The starting design is a nanobody set against 3-dehydroquinate dehydratase from an FCB group bacterium.

Target sequence: MMKILVLQGPNINMLGRRKAAHYGTVTMDEIHEQMAERAKDLGCEVTFFQSNHQGSLVDEVQERREDVDGIILNPAGLTGVGYSLRDAVEDSGLPMVEVHLSNIHAREEFRRHSCFSAIAVALVAGFRWRGYIAALEMLVATIREADKG

Starting nanobody: QVQLQESGGGLVMTGGSLRLSCAVSGRYLSRYVIAWFRQAPGKEREFVSGMRILFGDTYSADSVKDRFTISRDKTKNTVYLQMNSLKPEDTAVYYCAAGISTISMLISGADLYIYWGQGTQVTVSS

Computed backbone of the complex, before any changes:
Amino acid sequence: MMKILVLQGPNINMLGRRKAAHYGTVTMDEIHEQMAERAKDLGCEVTFFQSNHQGSLVDEVQERREDVDGIILNPAGLTGVGYSLRDAVEDSGLPMVEVHLSNIHAREEFRRHSCFSAIAVALVAGFRWRGYIAALEMLVATIREADKG
Amino acid sequence: QVQLQESGGGLVMTGGSLRLSCAVSGRYLSRYVIAWFRQAPGKEREFVSGMRILFGDTYSADSVKDRFTISRDKTKNTVYLQMNSLKPEDTAVYYCAAGISTISMLISGADLYIYWGQGTQVTVSS
Repeated sequence: MMKILVLQGPNINMLGRRKAAHYGTVTMDEIHEQMAERAKDLGCEVTFFQSNHQGSLVDEVQERREDVDGIILNPAGLTGVGYSLRDAVEDSGLPMVEVHLSNIHAREEFRRHSCFSAIAVALVAGFRWRGYIAALEMLVATIREADKG
Repeated sequence: QVQLQESGGGLVMTGGSLRLSCAVSGRYLSRYVIAWFRQAPGKEREFVSGMRILFGDTYSADSVKDRFTISRDKTKNTVYLQMNSLKPEDTAVYYCAAGISTISMLISGADLYIYWGQGTQVTVSS
């Protein structure tokens, strides 16, 4: 059974406790619940990890790289600076879809530069929590099309 | 991990054709490049042709790109090397290998490949 690692960067655990203008009111746990329900329908498994510490995210990738088949990553505040995590994901060879709740290209200039985008299969931005569902569906379909047998 | 086994080598005349097969075992191979290398007597292994499994895109060494084609049968989990217009210079042991794929670059150095088959001999006679 296909297994997808969902990685959530700094502060994503605070969704639903911040003002809703950029992110809405949906919590991280509600997003994870929606993803697990969709994964069940797709016939795949998801596992979740969130940390405010880049090193912990690096460790999670390194530990799971032989157990999972793909990554969905919201790097959050690490987007422009998360080079260690970027390298860990690239070294894993795992296909990764980068997700952002807001459209980072419609915000401040410094938010538009992702150190992950060049190693991502795709980037999904601006659909808030629904972007995670879209990323899951697209990544699973892409892996299955490559491995159909 | 990944296991690779080549077959289909043999003796063929100059100008002839041959198709090599690489049986690939492993689960969800999308993180890998599967590639063919060859080694002539007294020479280093050289890259021939490769395929990034996730996207199915292929790339070949300049010396063979108009004569050799890499392809894959997903249902048999087999990667092929179709060799046409063979020359005596193509005589070598041909190896199937797997390396970690990256989005940003295509890998062709033998030292970047982790898993190797045992090889199959191709001999092209005059």

Nothing here is measured: the structures are computed, and each swap's effect is inferred from the modelled interface. Numbering runs sequentially along each chain and follows no antibody scheme.

In the binder's CDR1, Y28 lies against target M2, D69 and D147, while R27 and R31 hydrogen-bond to the target's backbone. CDR2 sets L54 on target P95 and T142, and F55 on target V121. CDR3 brings T102 and S104 to target E90, and I103 to target I119. The framework joins in too, with R72 and K74 bonding to the backbone of target A146 and E145, respectively. This is our working design until another improves on it.

Take R to L at position 27 with R to Y at position 31. R27 bonds to the backbone of target M1; R31 bonds to that of target R65 and V68 and rests on G93 and L94. Should we prioritize this pair when choosing binders to make?

Prediction: No, expected binding falls sharply. The nanobody cannot be placed with confidence, so we have no new contacts to read. Losing the arginines' hydrogen bonds may be responsible, but we cannot separate the swaps.

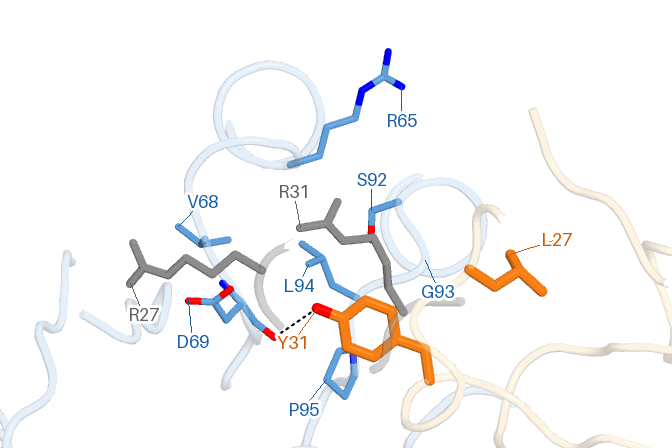
R to Y at position 31 and R to L at position 27 near target R65, V68, G93 and L94, with old side chains gray, new ones orange and target residues blue. Dashes in these pictures mark polar contacts in a single prediction; some don't hold up in repeat predictions, and the text doesn't count them.

Binder I103 sits against target I119. Does I to L at position 103 hurt or help?

Prediction: It helps modelled binding. L103 keeps target I119 and adds A120 and V121. Leucine is the same size but branches farther from the backbone, which probably suits this hydrophobic patch. The working design now carries L103.

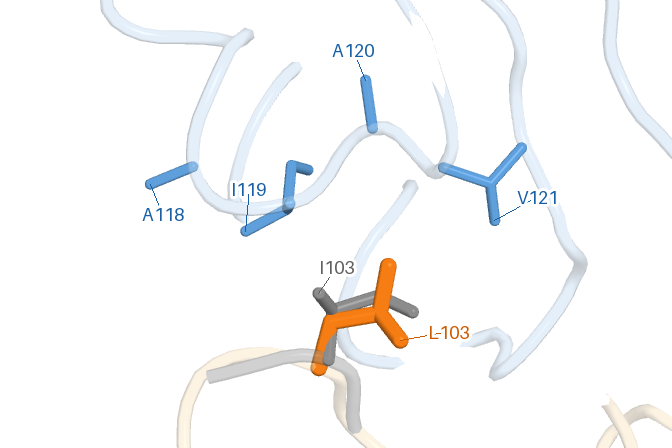
I to L at position 103, beside target I119, A120 and V121.

Binder S101 only grazes target E90 and G93. Would S to T at position 101 be a gain or a loss?

Prediction: A large loss in computed binding, with no reliable placement of the binder. The serine's faint contacts do not explain this; perhaps a branched side chain disturbs the shape of CDR3.

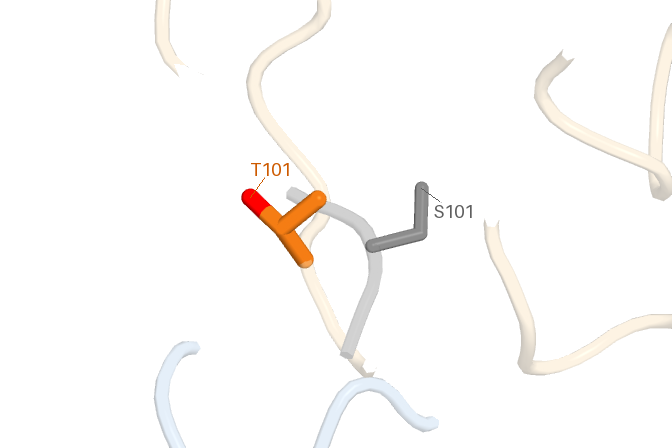
S to T at position 101, with no target residue close enough to draw.

Next door, binder T102 leans on target E90. What's the verdict on T to Y at position 102?

Prediction: Unfavourable, with weaker binding expected. Y102 touches target E90 and D91 and bonds to the backbone of D91. Binder L54 and I100 also gain contacts, while R31 loses target G93. More contact need not mean a better fit, and this site may prefer a small polar residue.

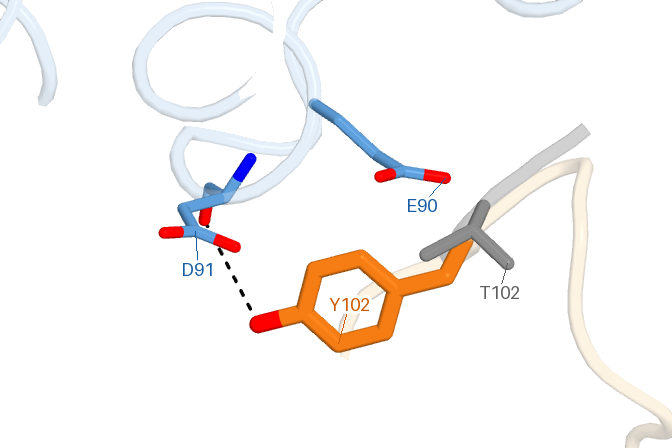
T to Y at position 102, beside target E90 and D91.

In CDR2, I53 just brushes target A146. Is binding diminished by I to W at position 53?

Prediction: Yes, modelled binding is greatly diminished, and no dependable arrangement of the complex emerges. There may be too little room for tryptophan's large ring system.

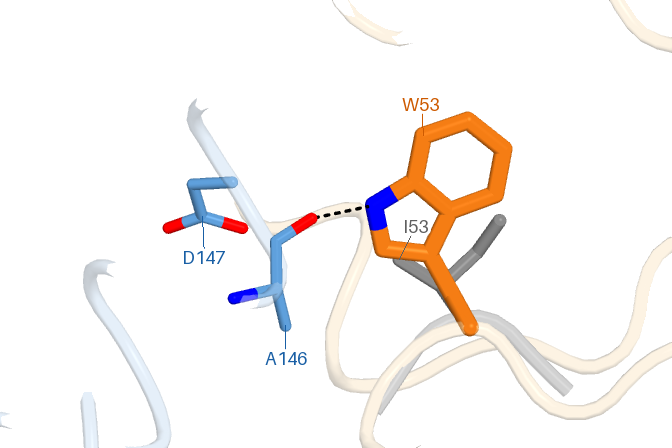
I to W at position 53, near target A146 and D147.

Return to binder T102, resting on target E90. Does T to L at position 102 deserve priority?

Prediction: No, expected binding falls. L102 still meets target E90, while binder K74 loses touch with target G149. Like tyrosine, leucine is bigger than threonine and lacks a hydroxyl near the backbone, which may matter beside an acidic residue.

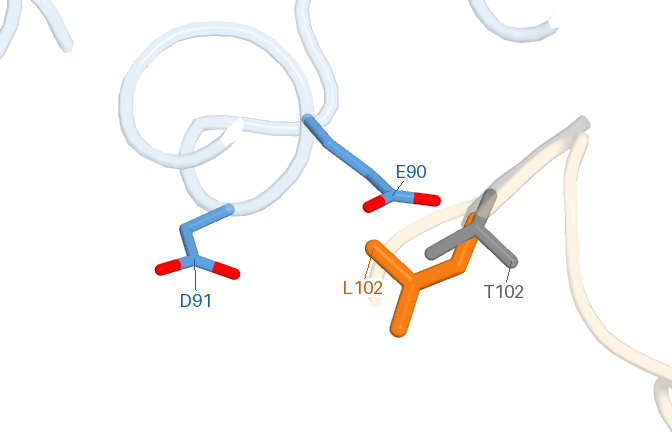
T to L at position 102, beside target E90 and D91.

Now pair I to L at position 100 with D to E at position 111. I100 skims target E90, D91, S92 and G93, and D111 has no lasting contact. Would you say this hurts or helps?

Prediction: It helps computed binding. L100 settles on target S92 and G93, while E111 stays out of steady contact. Binder T102 gains a hydrogen bond to target E90, and binder L54 reaches target V121. Leucine may seat the loop better, though neither swap is tested alone. Both enter the working design.

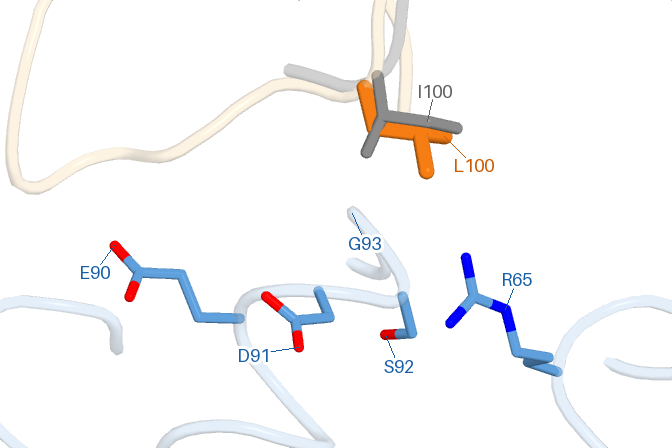
I to L at position 100, near target E90, D91, S92 and G93.

Binder S30 lightly touches target P95, I143 and A146, while R31 bonds to the backbone of target R65 and lies on G93 and L94. Would S to W at position 30 with R to I at position 31 be a gain or a loss?

Prediction: A heavy loss in expected binding. The nanobody sits differently, with W30 against target P95, V121, T142, I143 and A146, and I31 against target G93 and P95. The new hydrophobic contacts apparently cannot replace the original seating and its arginine hydrogen bond.

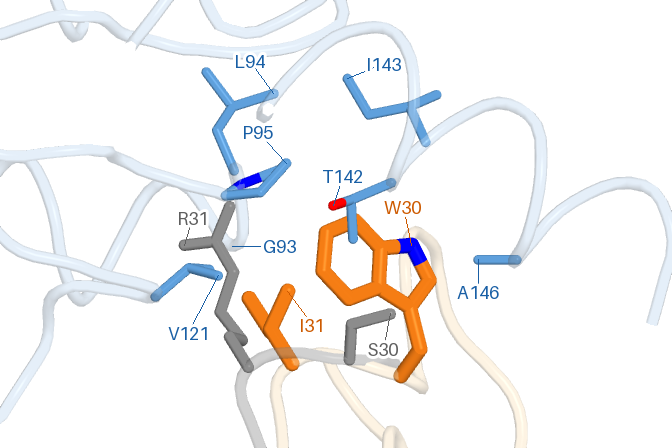
R to I at position 31 and S to W at position 30 near target G93, P95 and I143, with the old binder laid onto the new pose.

In the working design, R27 makes only glancing contact with target M1 and D147. What's the verdict on R to K at position 27?

Prediction: Unfavourable, with weaker modelled binding. K27 holds no consistent contact with the target. Since the charge is preserved, arginine's reach or broader tip may be what counts.

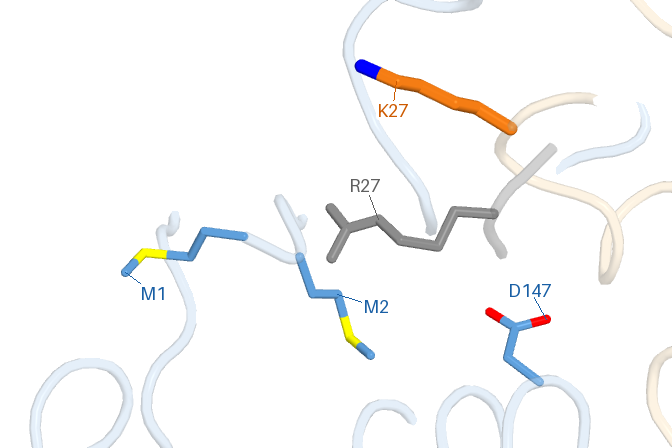
R to K at position 27, near target M1, M2 and D147.

Binder Y28 nestles among target M2, D69, I143 and D147. Is binding diminished by Y to H at position 28?

Prediction: Yes, expected binding drops steeply. H28 hydrogen-bonds to target D69 but gives up the tyrosine's packing. The smaller, more polar ring probably leaves this site underfilled.

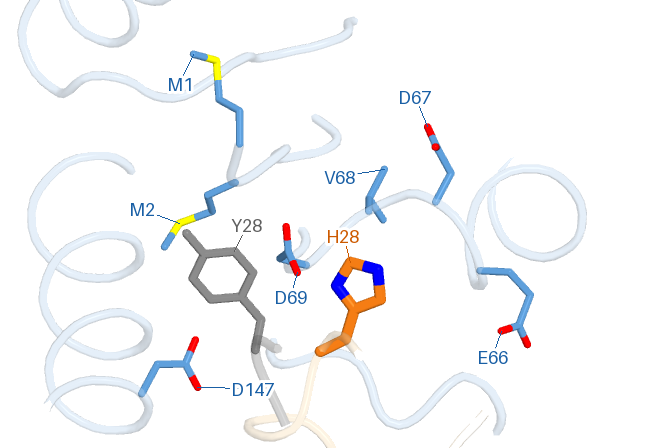
Y to H at position 28, near target M2, D69 and D147.

Stay with Y28 and those same target neighbours. Should we prioritize Y to P at position 28?

Prediction: No, computed binding falls a long way. P28 scarcely reaches target D147, and binder L100 loses target S92. Proline removes the aromatic surface and may also bend CDR1 unfavourably.

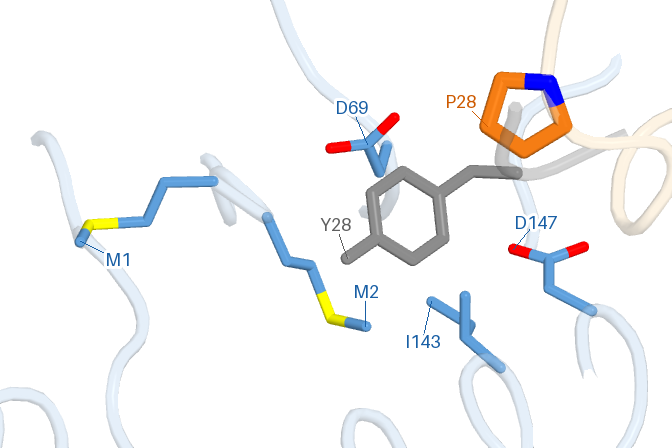
Y to P at position 28, near target M2, D69, I143 and D147.

Binder M105, in CDR3, makes no persistent contact with the target. Does M to R at position 105 hurt or help?

Prediction: It helps modelled binding. Yet R105 has no steady partner either, and binder L54 loses target V121, so the contacts do not explain the gain. A longer-range attraction to acidic target E90 and D91 is one possibility. R105 joins the working design.

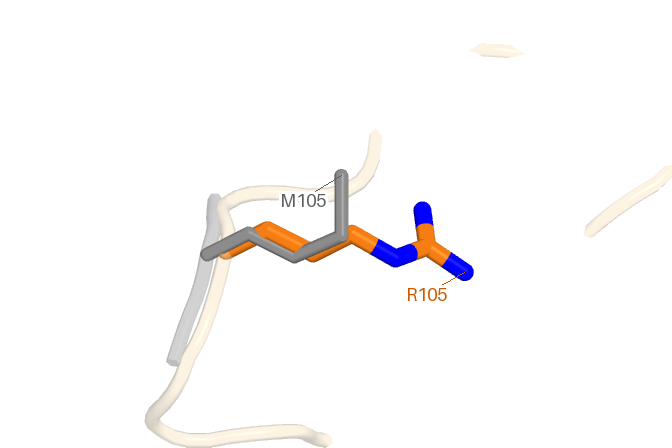
M to R at position 105, with no target residue close enough to draw.

Binder R31 holds the backbone of target R65 and touches G93 and L94, while binder L100 covers target S92 and G93. Would R to I at position 31 with L to H at position 100 be a gain or a loss?

Prediction: A severe loss in expected binding, leaving the binder's placement uncertain. Both swaps alter residues that meet the target around G93, and either could be responsible.

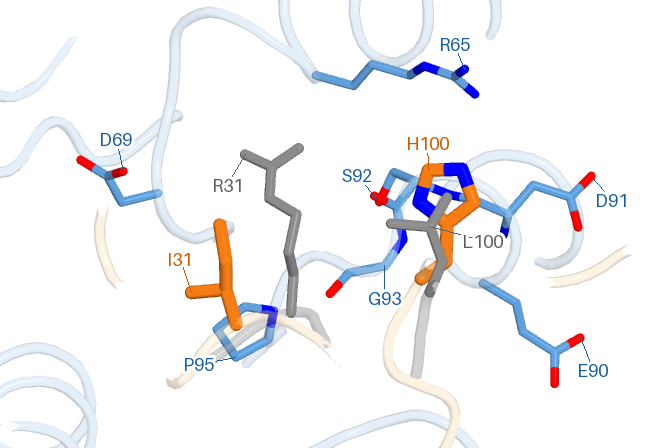
R to I at position 31 and L to H at position 100, near target R65, S92 and G93.

Consider binder S101 again, on the fringe of target E90 and G93. What's the verdict on S to Y at position 101?

Prediction: Unfavourable, as computed binding weakens. Y101 reaches target V121, binder L54 gains contacts, and R105 forms a salt bridge with target D91. However, binder R31, F55 and T102 lose their packing against target G93, V121 and E90, respectively. The ring seems to win its place at the expense of established contacts.

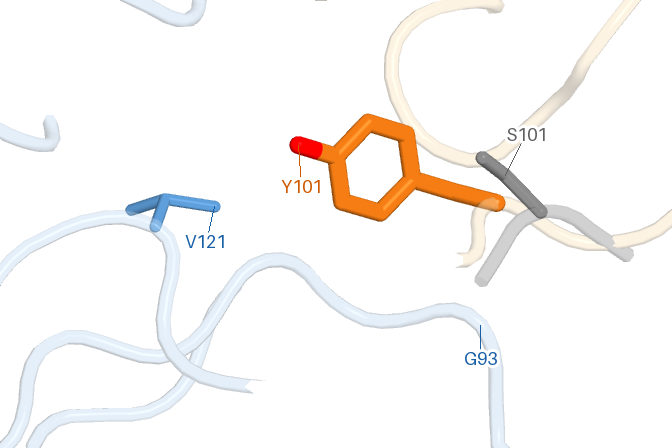
S to Y at position 101, near target G93 and V121.

Binder L54 rests on target P95 and T142, and S104 hydrogen-bonds to target E90. Is binding diminished by L to N at position 54 with S to F at position 104?

Prediction: Yes, expected binding is much weaker, and no trustworthy pose appears. One swap puts a polar amide on a largely hydrophobic patch, and the other removes a bonding hydroxyl. Either may do the damage.

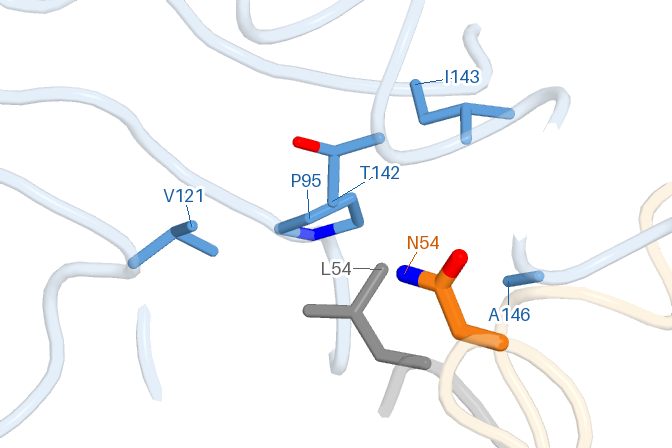
L to N at position 54, near target P95, V121 and T142.

Now combine L to W at position 54 with T to H at position 102. L54 contacts target P95 and T142, while T102 both touches and hydrogen-bonds to target E90. Is this a design to prioritize?

Prediction: No, modelled binding falls sharply. W54 spreads over target P95, V121, L139, T142 and I143, and binder R27 gains a salt bridge to target D69. But H102 hardly meets target E90, binder F55 leaves target V121 and T142, and the backbone of Y28 loses its bond to target D147. Crowding in CDR2 and the missing threonine hydroxyl could both contribute.

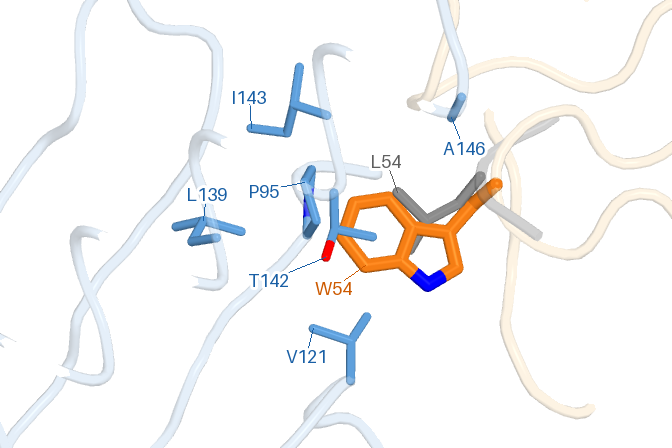
L to W at position 54, near target P95, V121, L139, T142 and I143.

Binder S30 lies just within reach of target P95, I143 and A146. Does S to F at position 30 hurt or help?

Prediction: It hurts expected binding badly. F30 presses on target D69, P95 and I143, and some contacts form elsewhere, but binder Y28 loses target M2 and I143 along with its backbone bond to D147. The new ring probably competes with the tyrosine for space.

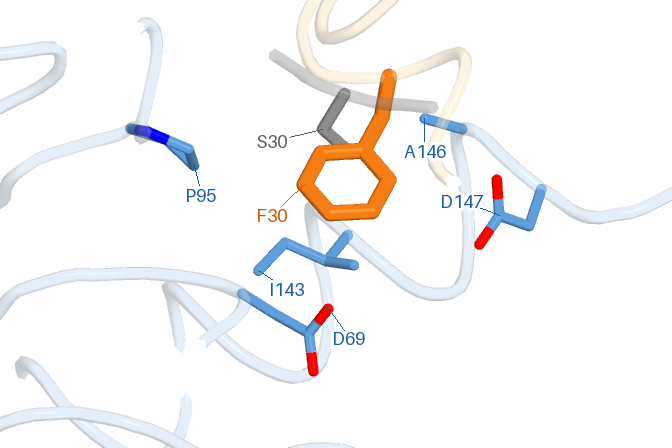
S to F at position 30, near target D69, P95 and I143.

With R105 in the working design, Y28 lies against target M2, D69, I143 and D147, and its backbone bonds to D147. Would Y to P at position 28 be a gain or a loss in this setting?

Prediction: Again a large loss in computed binding. P28 merely grazes target D147. Binder S30 and L54 pick up contacts, while R31, L100 and L103 lose some, suggesting that the tyrosine helps seat the whole nanobody.

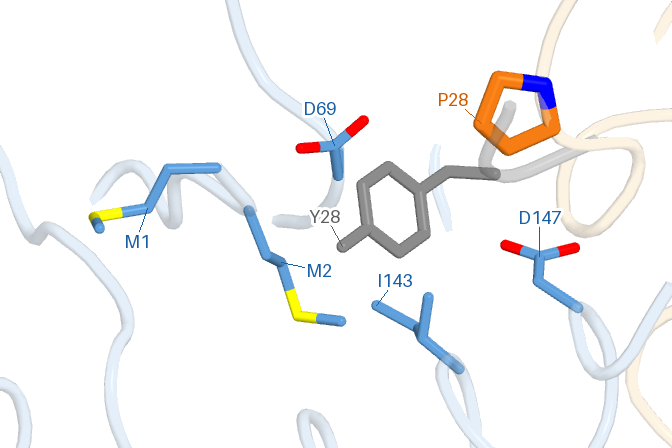
Y to P at position 28, beside target M1, M2, D69, I143 and D147.

The best design overall carries I to L at position 100, I to L at position 103, M to R at position 105 and D to E at position 111. It is predicted to bind far better than the start, with moderate confidence in its modelled interface.

Its sequence: QVQLQESGGGLVMTGGSLRLSCAVSGRYLSRYVIAWFRQAPGKEREFVSGMRILFGDTYSADSVKDRFTISRDKTKNTVYLQMNSLKPEDTAVYYCAAGLSTLSRLISGAELYIYWGQGTQVTVSS

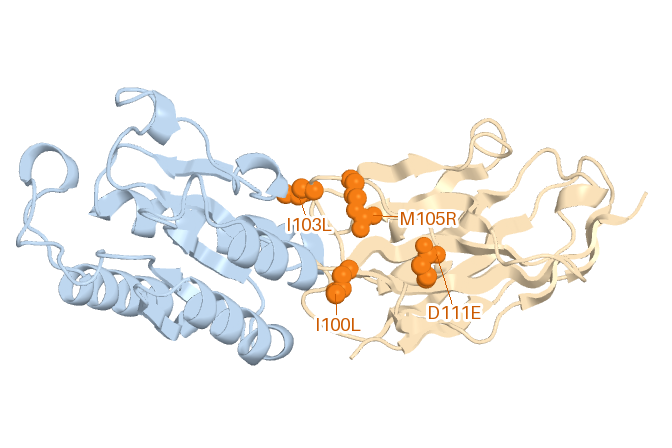
The whole final complex, with the target pale blue, the binder pale orange and the side chains that differ from the start as orange spheres.

So what does this target want from a binder? In CDR1, the predictions favour tyrosine at 28 to fill the site between target M2, D69, I143 and D147, a small residue at 30, and arginine over lysine at 27. Arginine at 31, bonded to the target's backbone, also looks worth keeping, though it is only ever replaced alongside another swap. The same caution applies to leucine at 54, which joins F55 in covering target P95, V121 and T142. Framework R72 and K74 supply further hydrogen bonds but go untested.

In CDR3, the predictions favour leucine at 103 against target I119, A120 and V121, and the best design keeps small hydroxyl side chains at 102 and 104 facing target E90. Leucine at 100, on target S92 and G93, is favoured together with glutamate at 111, and arginine at 105 is favoured without any steady contact.

The predictions argue against added bulk at binder positions 30, 53, 101 and 102, and against giving up the tyrosine at 28. Larger rings often make new contacts on this surface, but the modelled interface fares better when the contacts already in place are refined.